The site on this acylphosphatase from a Dependentiae bacterium poses a mixed chemical problem. A helix rich in acidic residues runs beside strands bearing hydrophobic side chains, so an antibody has to cover greasy surface while accommodating the charges next to it.

The target sequence is: MKKCLKIMFSGDIPENFLKKSVQKYAQDLEIEGTAQHISSDQGVKIIACGLIETVEELLDVIHKEAAKIGIEDIQIEPFIKEKDYRGVFRIIE

The starting antibody Fv is: VH: QVQLQESGPGLVAPSQSLSITCTVSGFSLNSYGMNWVRQPPGKGLEWLGMIFRLGYERYNSALKSRLSISKDNSKSQVFLKMNSLHTDDTARYYCARQEDFTLDYWGQGTTVTVSS VL: DIVLTQSPASLSASVGETVTITCRASGNDAGFVAWYQQKQGKSPQLLVYYADELDDGVPSRFSGSGSGTQYSLKINSLQPDDFGSYYCQHSLFPKTFGGGTKLEIK

Here is the predicted structure of the unmutated complex.
């Protein structure tokens, strides 16, 4: 079974951050899940599911990309998968 | 062929700073994150923090204000610095390689005693 | 932060016996649990990752299990070389260790 993480952080996050800095890498790594802006918290929530080594690599990339925009605190939790993402990583508007 | 070796000062006075170097071989620091773990005499293991392969750092929340982890990929070295030492910081300090979130290779550890 | 409560803190057993060490997590760990063995005077060594996957070269008499908040390490047919300390670990972030279990062989 694939492993899933929930990754959350907040701050002054550019509108195109999830597309340029998360979705592109997730697709290249064959990671499925979702990313969305959380407007009430000025943050993002990312659900990433895949082979554990690819999820670890995506997490490395997310740390690096978030640091570039000044994000210092990233919350990472196990995520219990309850739906089929059908091999797609998409941004929820 | 994977090897990790810690080198530290041995004895350090309270209130001073601790610096430990982990020298690795058999793999590239560009490819693996590195962790620091300590063990006080006769006690259990305590995770201190890590540096991800791309340079991001995470720390034990209780110790974060006193810790700094860095690395030099070209020298195959990872560094731990801890400020404001107390006698409770006496421990064996290990570096360990991360693969798939777990610690698959450990150094032999180096003992640091904090005493006047 | 996930707190791991490991039990027992120590135990003695004879060669050939089967023992079980437990690790209870303060929150749902979703199987991000590893087990390490530390022989006297040596560095820790990885035994089990993701609750139930044996690391390469670990004898099959070791097994990990569990889900949610309850995890265990089972050692079948204890050998003299198995004595030492065992630690569970929350392997995500921040990483935390259980308090350890000291296993003494009679």
């Amino acid at each position: 079974m694939k492993k899933c993480l929930k990754i959350m952080f907040s701050g002054d996050i550019p509108e195109n951050f999830l597309k340029k800095s998360v979705q592109k890498y997730a697709q290249d790594l064959e990671i499925e899940g979702t990313a969305q802006h959380i407007s009430s918290d000025q943050g993002v929530k990312i659900i990433a599911c895949g082979l554990i080594e690819t999820v670890e690599e995506l997490l490395d990339v997310i740390h690096k990309e978030a640091a570039k925009i000044g994000i210092e605190d990233i919350q990472i939790e196990p995520f219990i998968k309850e739906k089929d993402y059908r091999g797609v990583f998409r941004i929820i508007e | 062929q994977v090897q990790l070796q810690e080198s530290g000062p041995g004895l350090v006075a309270p209130s001073q700073s601790l610096s430990i170097t982990c020298t690795v071989s058999g793999f590239s620091l560009n490819s693996y994150g590195m962790n620091w773990v300590r063990q006080p005499p006769g006690k259990g293991l305590e995770w201190l923090g890590m540096i991800f392969r791309l340079g991001y750092e995470r720390y034990n929340s209780a110790l974060k204000s006193r810790l700094s982890i860095s690395k030099d990929n070209s020298k195959s070295q990872v560094f731990l610095k801890m400020n404001s030492l107390h006698t409770d910081d006496t421990a064996r300090y290990y570096c360990a390689r991360q693969e798939d979130f777990t610690l698959d290779y450990w150094g032999q550890g180096t003992t640091v005693t904090v005493s006047s | 932060d996930i707190v791991l409560t490991q039990s027992p803190a120590s135990l003695s057993a004879s060669v050939g016996e089967t023992v079980t060490i437990t690790c209870r997590a303060s929150g749902n760990d979703a199987g991000f649990v590893a087990w390490y063995q530390q022989k006297q005077g040596k560095s820790p060594q990885l035994l089990v990752y993701y609750a139930d996957e044996l690391d390469d070269g670990v004898p099959s008499r070791f097994s990990g299990s569990g889900s949610g908040t309850q995890y265990s390490l089972k050692i079948n047919s204890l050998q003299p070389d198995d004595f030492g300390s065992y630690y569970c670990q929350h392997s995500l972030f921040p990483k935390t260790f259980g308090g350890g279990t000291k296993l003494e062989i009679k």

Every structure and effect here comes from computational prediction, with no experiment to confirm it. Numbering is sequential along each chain. Antibody residues carry VH or VL, and unmarked residues are the target's.

At the start, CDR-H3 lies against I52, E56 and L59 on the helix, CDR-H2 sits farther along around D60 and H63, and VL covers the strands around K3, L5 and P78. Each step is compared with the working design, meaning the best so far.

Step 1 is VL F93R, replacing a CDR-L3 ring that rests on L59. The predicted loss is large. The model finds no reliable binding arrangement, so there are no new contacts to read, but a charged group is probably costly to bury beside a leucine.

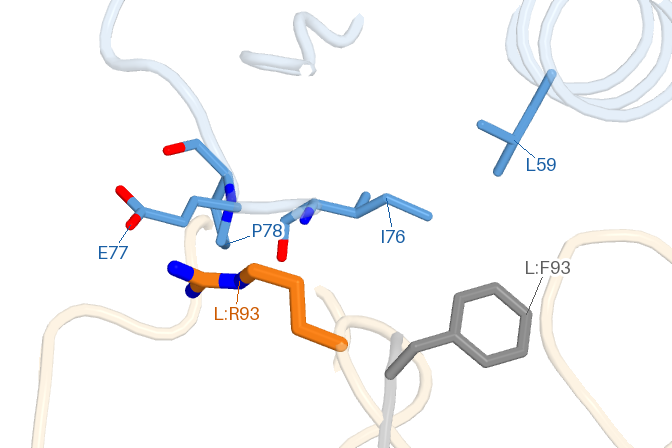
VL F93R overlaid on the earlier pose near L59, I76 and P78, with the old side chain gray, the new one orange and target residues blue. Each close-up shows one of several predicted models, with close polar atoms joined by dashes; the text counts only contacts that most of the models share.

Step 2 is VH Y56I in CDR-H2, where the tyrosine lies against H63 and hydrogen bonds to the E72 backbone. Computed binding goes down. Isoleucine touches H63 and K64, and VH R58 now leans on H63, but the bond to E72 is gone. Extra packing apparently cannot replace the hydroxyl.

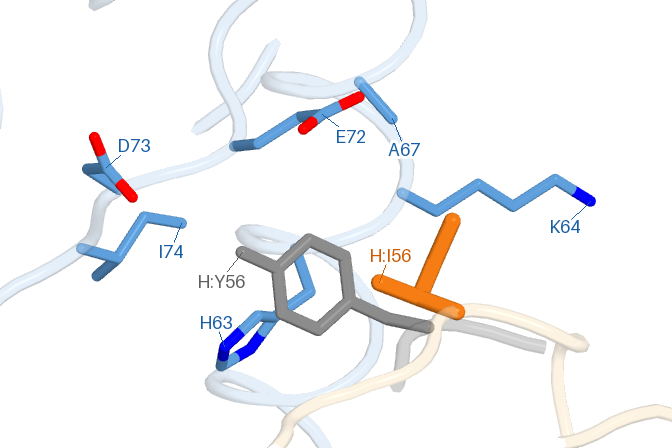
VH Y56I beside H63, K64 and E72.

Step 3 is VH D100S in CDR-H3. The aspartate touches I52 and bonds through its backbone to E56, with its carboxylate close to E53 and E56. Predicted affinity increases, and the mutation enters the working design. Serine keeps the I52 contact and the backbone bond, so the likely benefit is relief of repulsion between like charges.

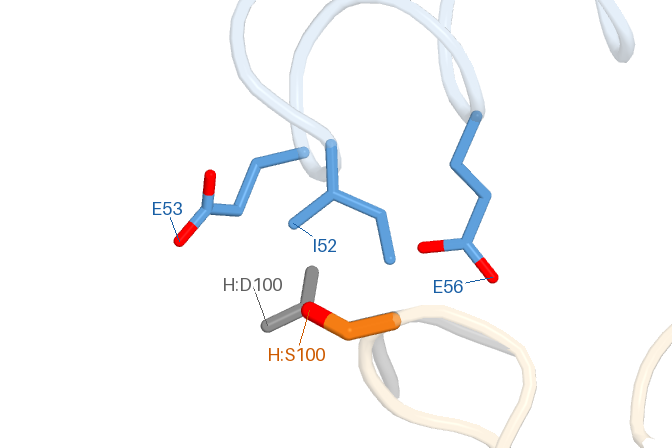
VH D100S beside I52, E53 and E56.

Step 4 is VH F52T+L54S, both in CDR-H2. The phenylalanine contacts D60 and H63, while the leucine contacts D60, V61 and K64 and makes a backbone bond to D60. The score is essentially level, and the working design stays. Threonine only grazes the helix, serine keeps just K64, and VH F101 loses its backbone bond to E56. New contacts may compensate: VH Y56 bonds to the I74 backbone, VH R58 reaches I76 and VH F101 reaches L5.

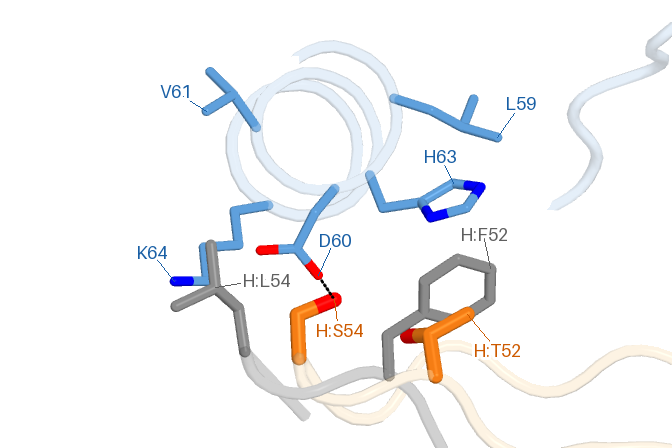
VH F52T+L54S along D60, V61, H63 and K64.

Step 5 is VH Y56L+VL F93Y. The tyrosine holds H63 and the E72 backbone, and the phenylalanine now only brushes L59 and I76. The pair is inferior by the score. Leucine touches H63 and K64 without bonding to E72, VL Y93 rests on L59, and VL Y50 gains a hydrogen bond to K3. The missing E72 bond is a plausible cause, though the two mutations cannot be separated.

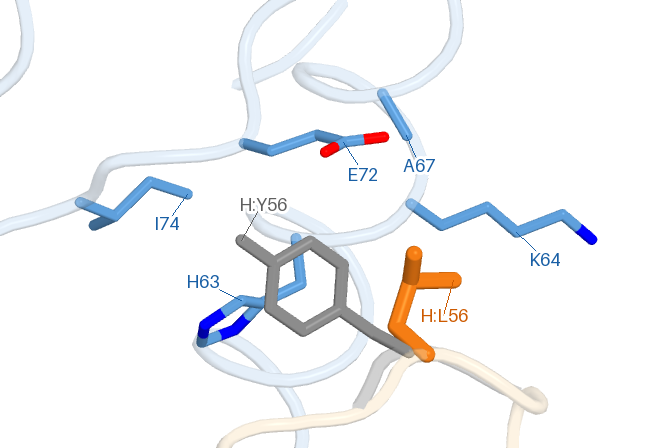
VH Y56L near H63, K64 and E72.

Step 6 is VH Y56W alone, again replacing the contact with H63 and the bond to E72. The modelled interaction gets weaker. Tryptophan spreads over H63, A67 and E72, and VL N28 picks up I80, yet the hydrogen bond is absent. The indole NH probably cannot stand where the tyrosine hydroxyl does.

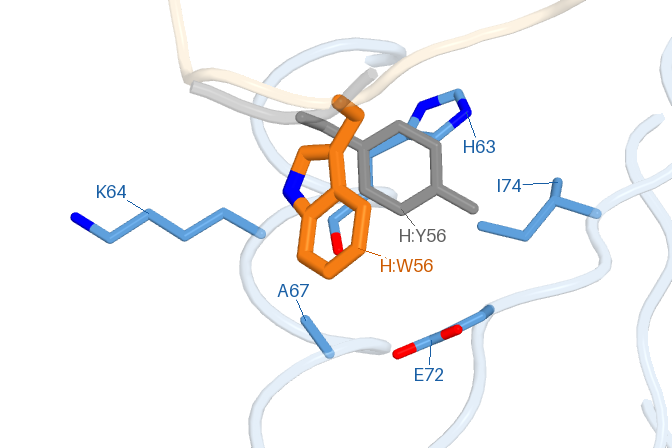
VH Y56W among H63, A67 and E72.

Step 7 is VH F52S+VL Y50K. The phenylalanine sits on D60 and H63, and the CDR-L2 tyrosine covers M1, K3 and I52. Predicted affinity decreases. Serine hardly reaches D60, and lysine keeps K3 and I52 but not M1. VH R53 gains a salt bridge to E56, while VH Y56 loses its E72 bond and VL E53 leaves M1. Lost packing or a positive charge beside K3 could be responsible, and neither mutation is tested alone.

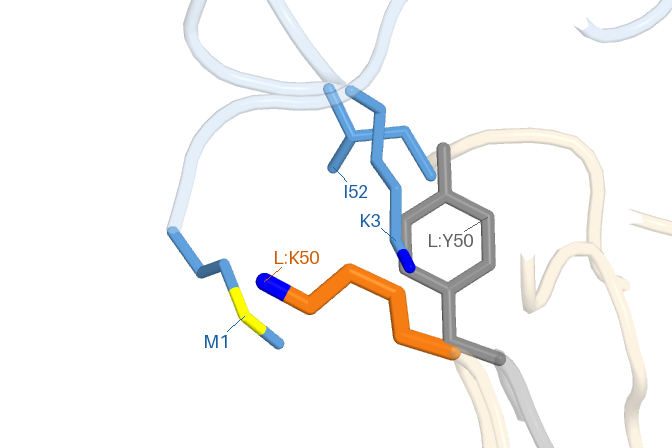
VL Y50K next to M1, K3 and I52.

Step 8 is VL F32W in CDR-L1, where the ring lies on K3, L5 and P78. This is a predicted gain, and the working design takes it up. Tryptophan has the same partners, and VH F101 now touches L5 too. The broader ring likely covers this patch of leucine, proline and lysine methylenes more completely.

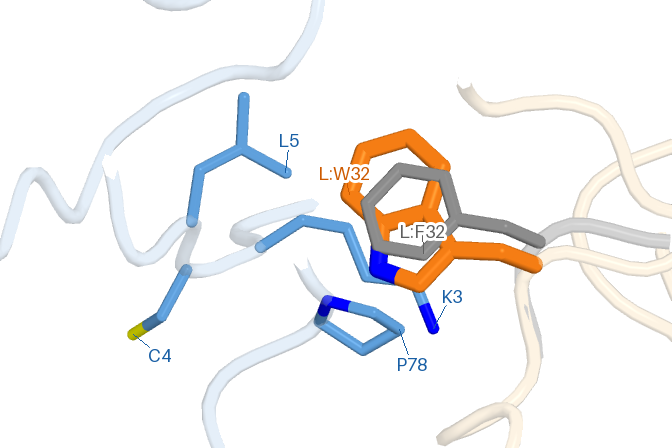
VL F32W over K3, L5 and P78.

Step 9 is VH E99Q+VL Y50M. The CDR-H3 glutamate just skims E56, and the tyrosine covers M1, K3 and I52. Computed binding goes up, so both mutations are carried forward. Glutamine lightly touches E53 and E56, and methionine retains the tyrosine's partners. Removing another negative charge near the acidic helix may help, as may the fit of a flexible hydrophobic chain, but the credit cannot be divided.

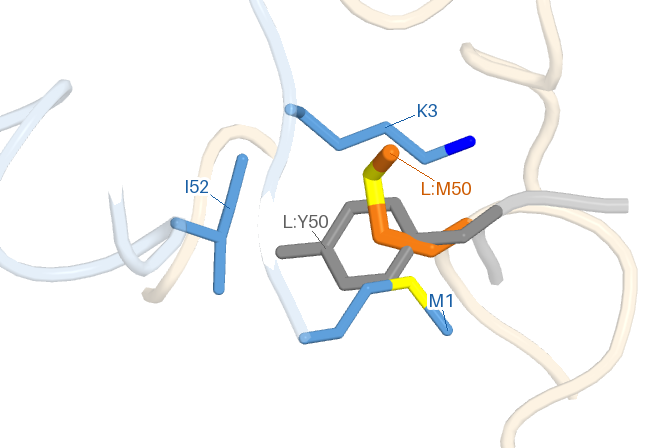
VL Y50M against M1, K3 and I52.

Step 10 is VH F52E, at a ring that now contacts only H63. The result is a predicted loss. Glutamate hydrogen bonds to H63, and VH Y56 gains a bond to the I74 backbone, but the new carboxylate sits close to D60. VH F101 also leaves V55, and VL F93 leaves I76. Repulsion and looser packing probably outweigh the added bonds.

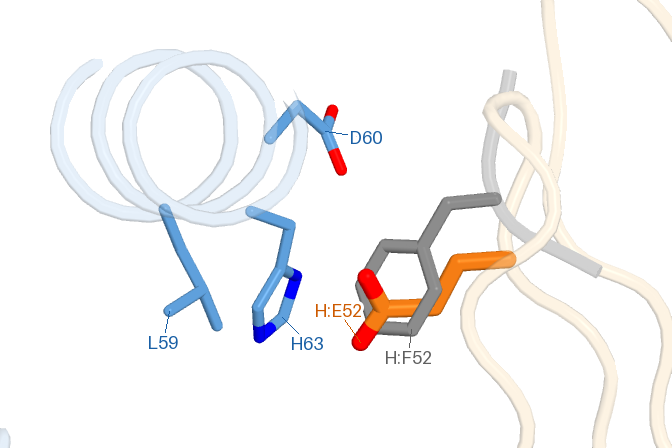
VH F52E near L59, D60 and H63.

Step 11 tries VH Y56W on the updated working design, whose tyrosine still engages H63 and the E72 backbone. The variant is inferior by the score. Tryptophan contacts only H63 this time. Every replacement tried here loses the E72 bond, which suggests that the hydroxyl matters more than bulk.

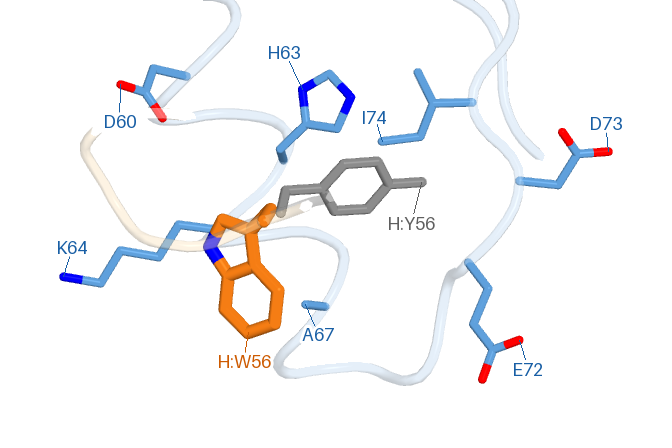
VH Y56W with H63, K64 and E72.

Step 12 is VH R53V in CDR-H2, removing an arginine that lies on D60 and forms a salt bridge with it. Predicted affinity is about unchanged, and the arginine stays. Valine and VH L54 make backbone bonds to D60, and VH F52 settles against it, while VL F93 loses I76. These contacts may offset the salt bridge, or the bridge may be worth little, as is common for ion pairs exposed to water.

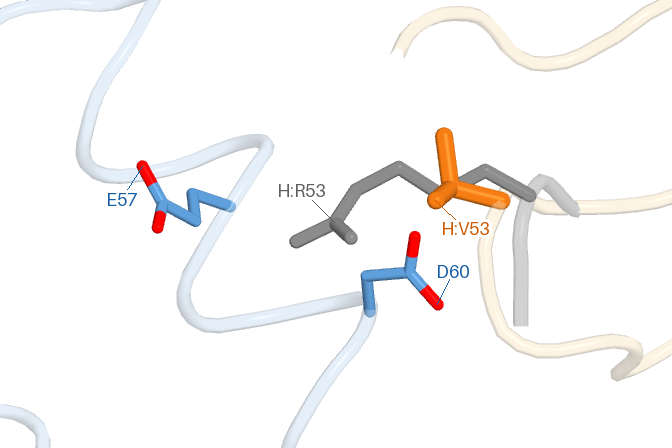
VH R53V near E57 and D60.

Step 13 is VH G33M, at a CDR-H1 glycine with no consistent target contact. Computed binding holds steady, so the glycine remains. Methionine reaches E56, VH F52 adds L59 and D60, and VH R53 forms a salt bridge with E56, but VL M50 loses I52. There seems to be room for a side chain without a net reward for filling it.

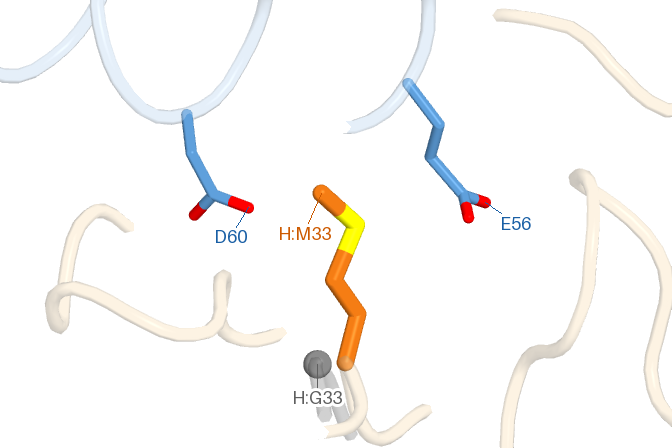
VH G33M beside E56 and D60.

Step 14 is VL D29I in CDR-L1, where the aspartate only brushes P78. The score hardly moves, and the mutation is not kept. Isoleucine is just as marginal on P78, probably too peripheral for its hydrophobicity to count. A salt bridge appears between VH R53 and E57 without evident benefit.

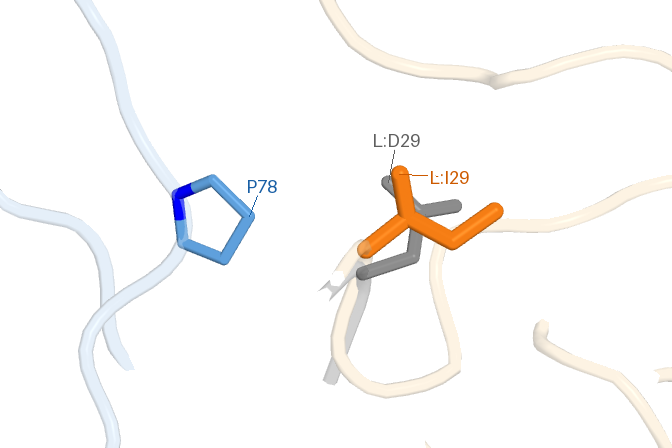
VL D29I near P78.

Step 15 is VL D29N, replacing the same glancing contact with P78. The modelled interaction is about as strong as before, and the working design stands. Asparagine also skims P78, while VH F52 gains D60 and VH R53 pairs with E57. Acidic, neutral polar and hydrophobic side chains fare alike here, suggesting that this position contributes little.

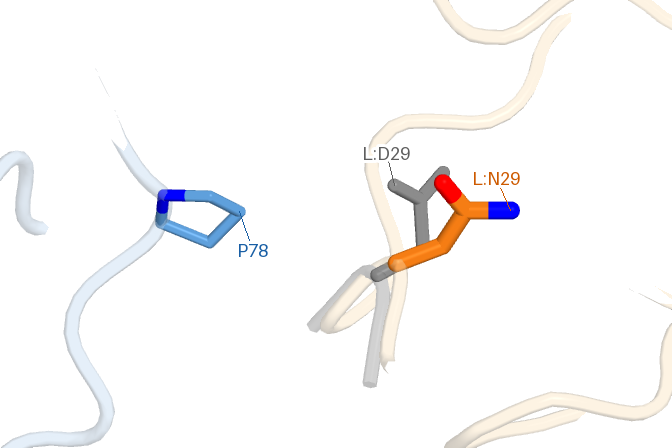
VL D29N near P78.

Step 16 is VH F101E. This CDR-H3 ring nestles among I52, V55, E56 and L59, and its backbone bonds to E56. Predicted affinity decreases sharply. No dependable complex emerges, so the reason is inferred from the old contacts: glutamate would strip hydrophobic packing from the helix and put a negative charge beside E56.

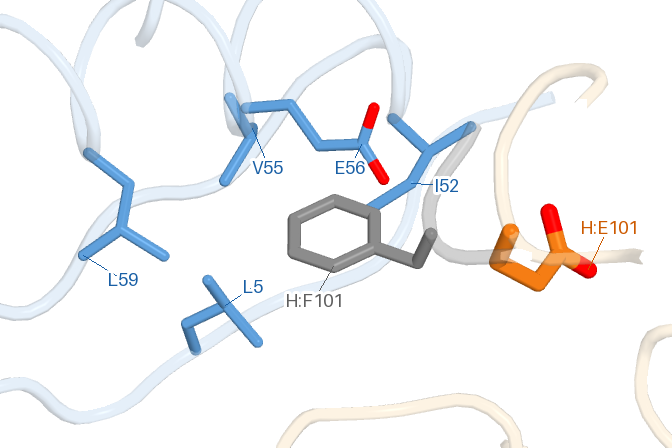
VH F101E among I52, V55, E56 and L59.

The best design overall is the one from step 9, carrying VH E99Q+D100S and VL F32W+Y50M. It is far superior to the start by the score, and its interface is predicted with confidence.

Its sequence is: VH: QVQLQESGPGLVAPSQSLSITCTVSGFSLNSYGMNWVRQPPGKGLEWLGMIFRLGYERYNSALKSRLSISKDNSKSQVFLKMNSLHTDDTARYYCARQQSFTLDYWGQGTTVTVSS VL: DIVLTQSPASLSASVGETVTITCRASGNDAGWVAWYQQKQGKSPQLLVYMADELDDGVPSRFSGSGSGTQYSLKINSLQPDDFGSYYCQHSLFPKTFGGGTKLEIK

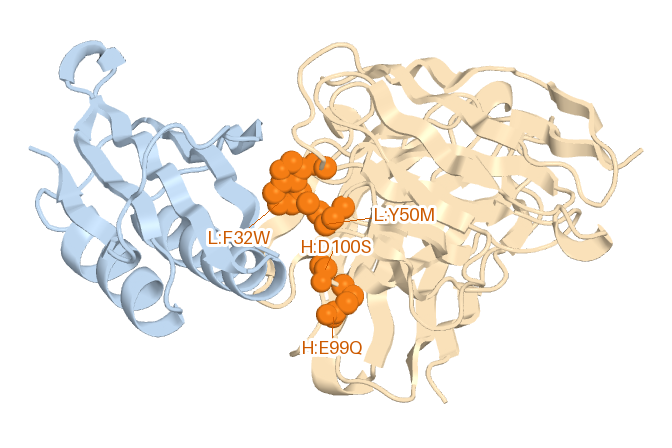
The final complex, with the target pale blue, the antibody pale orange and the side chains that differ from the start as orange spheres.

For this target, the predictions favor hydrophobic cover on the nonpolar patches and neutral side chains next to E53 and E56. That means phenylalanine at VH 101 against I52, V55 and L59, tryptophan at VL 32 over K3, L5 and P78, and an uncharged ring at VL 93 near L59 and I76. Serine suits VH 100, while glutamine at VH 99 and methionine at VL 50 are supported only as a pair. VH 56 is best left as tyrosine, bonded to the E72 backbone. VH R58, VH Q98 and VL L92 also hold the modelled interface, though none is varied.

The predictions disfavor acids at VH 52, 100 and 101, and arginine at VL 93. They leave some freedom at VH 33, VH 53 and VL 29, and a salt bridge added to the acidic helix does not by itself signal stronger computed binding.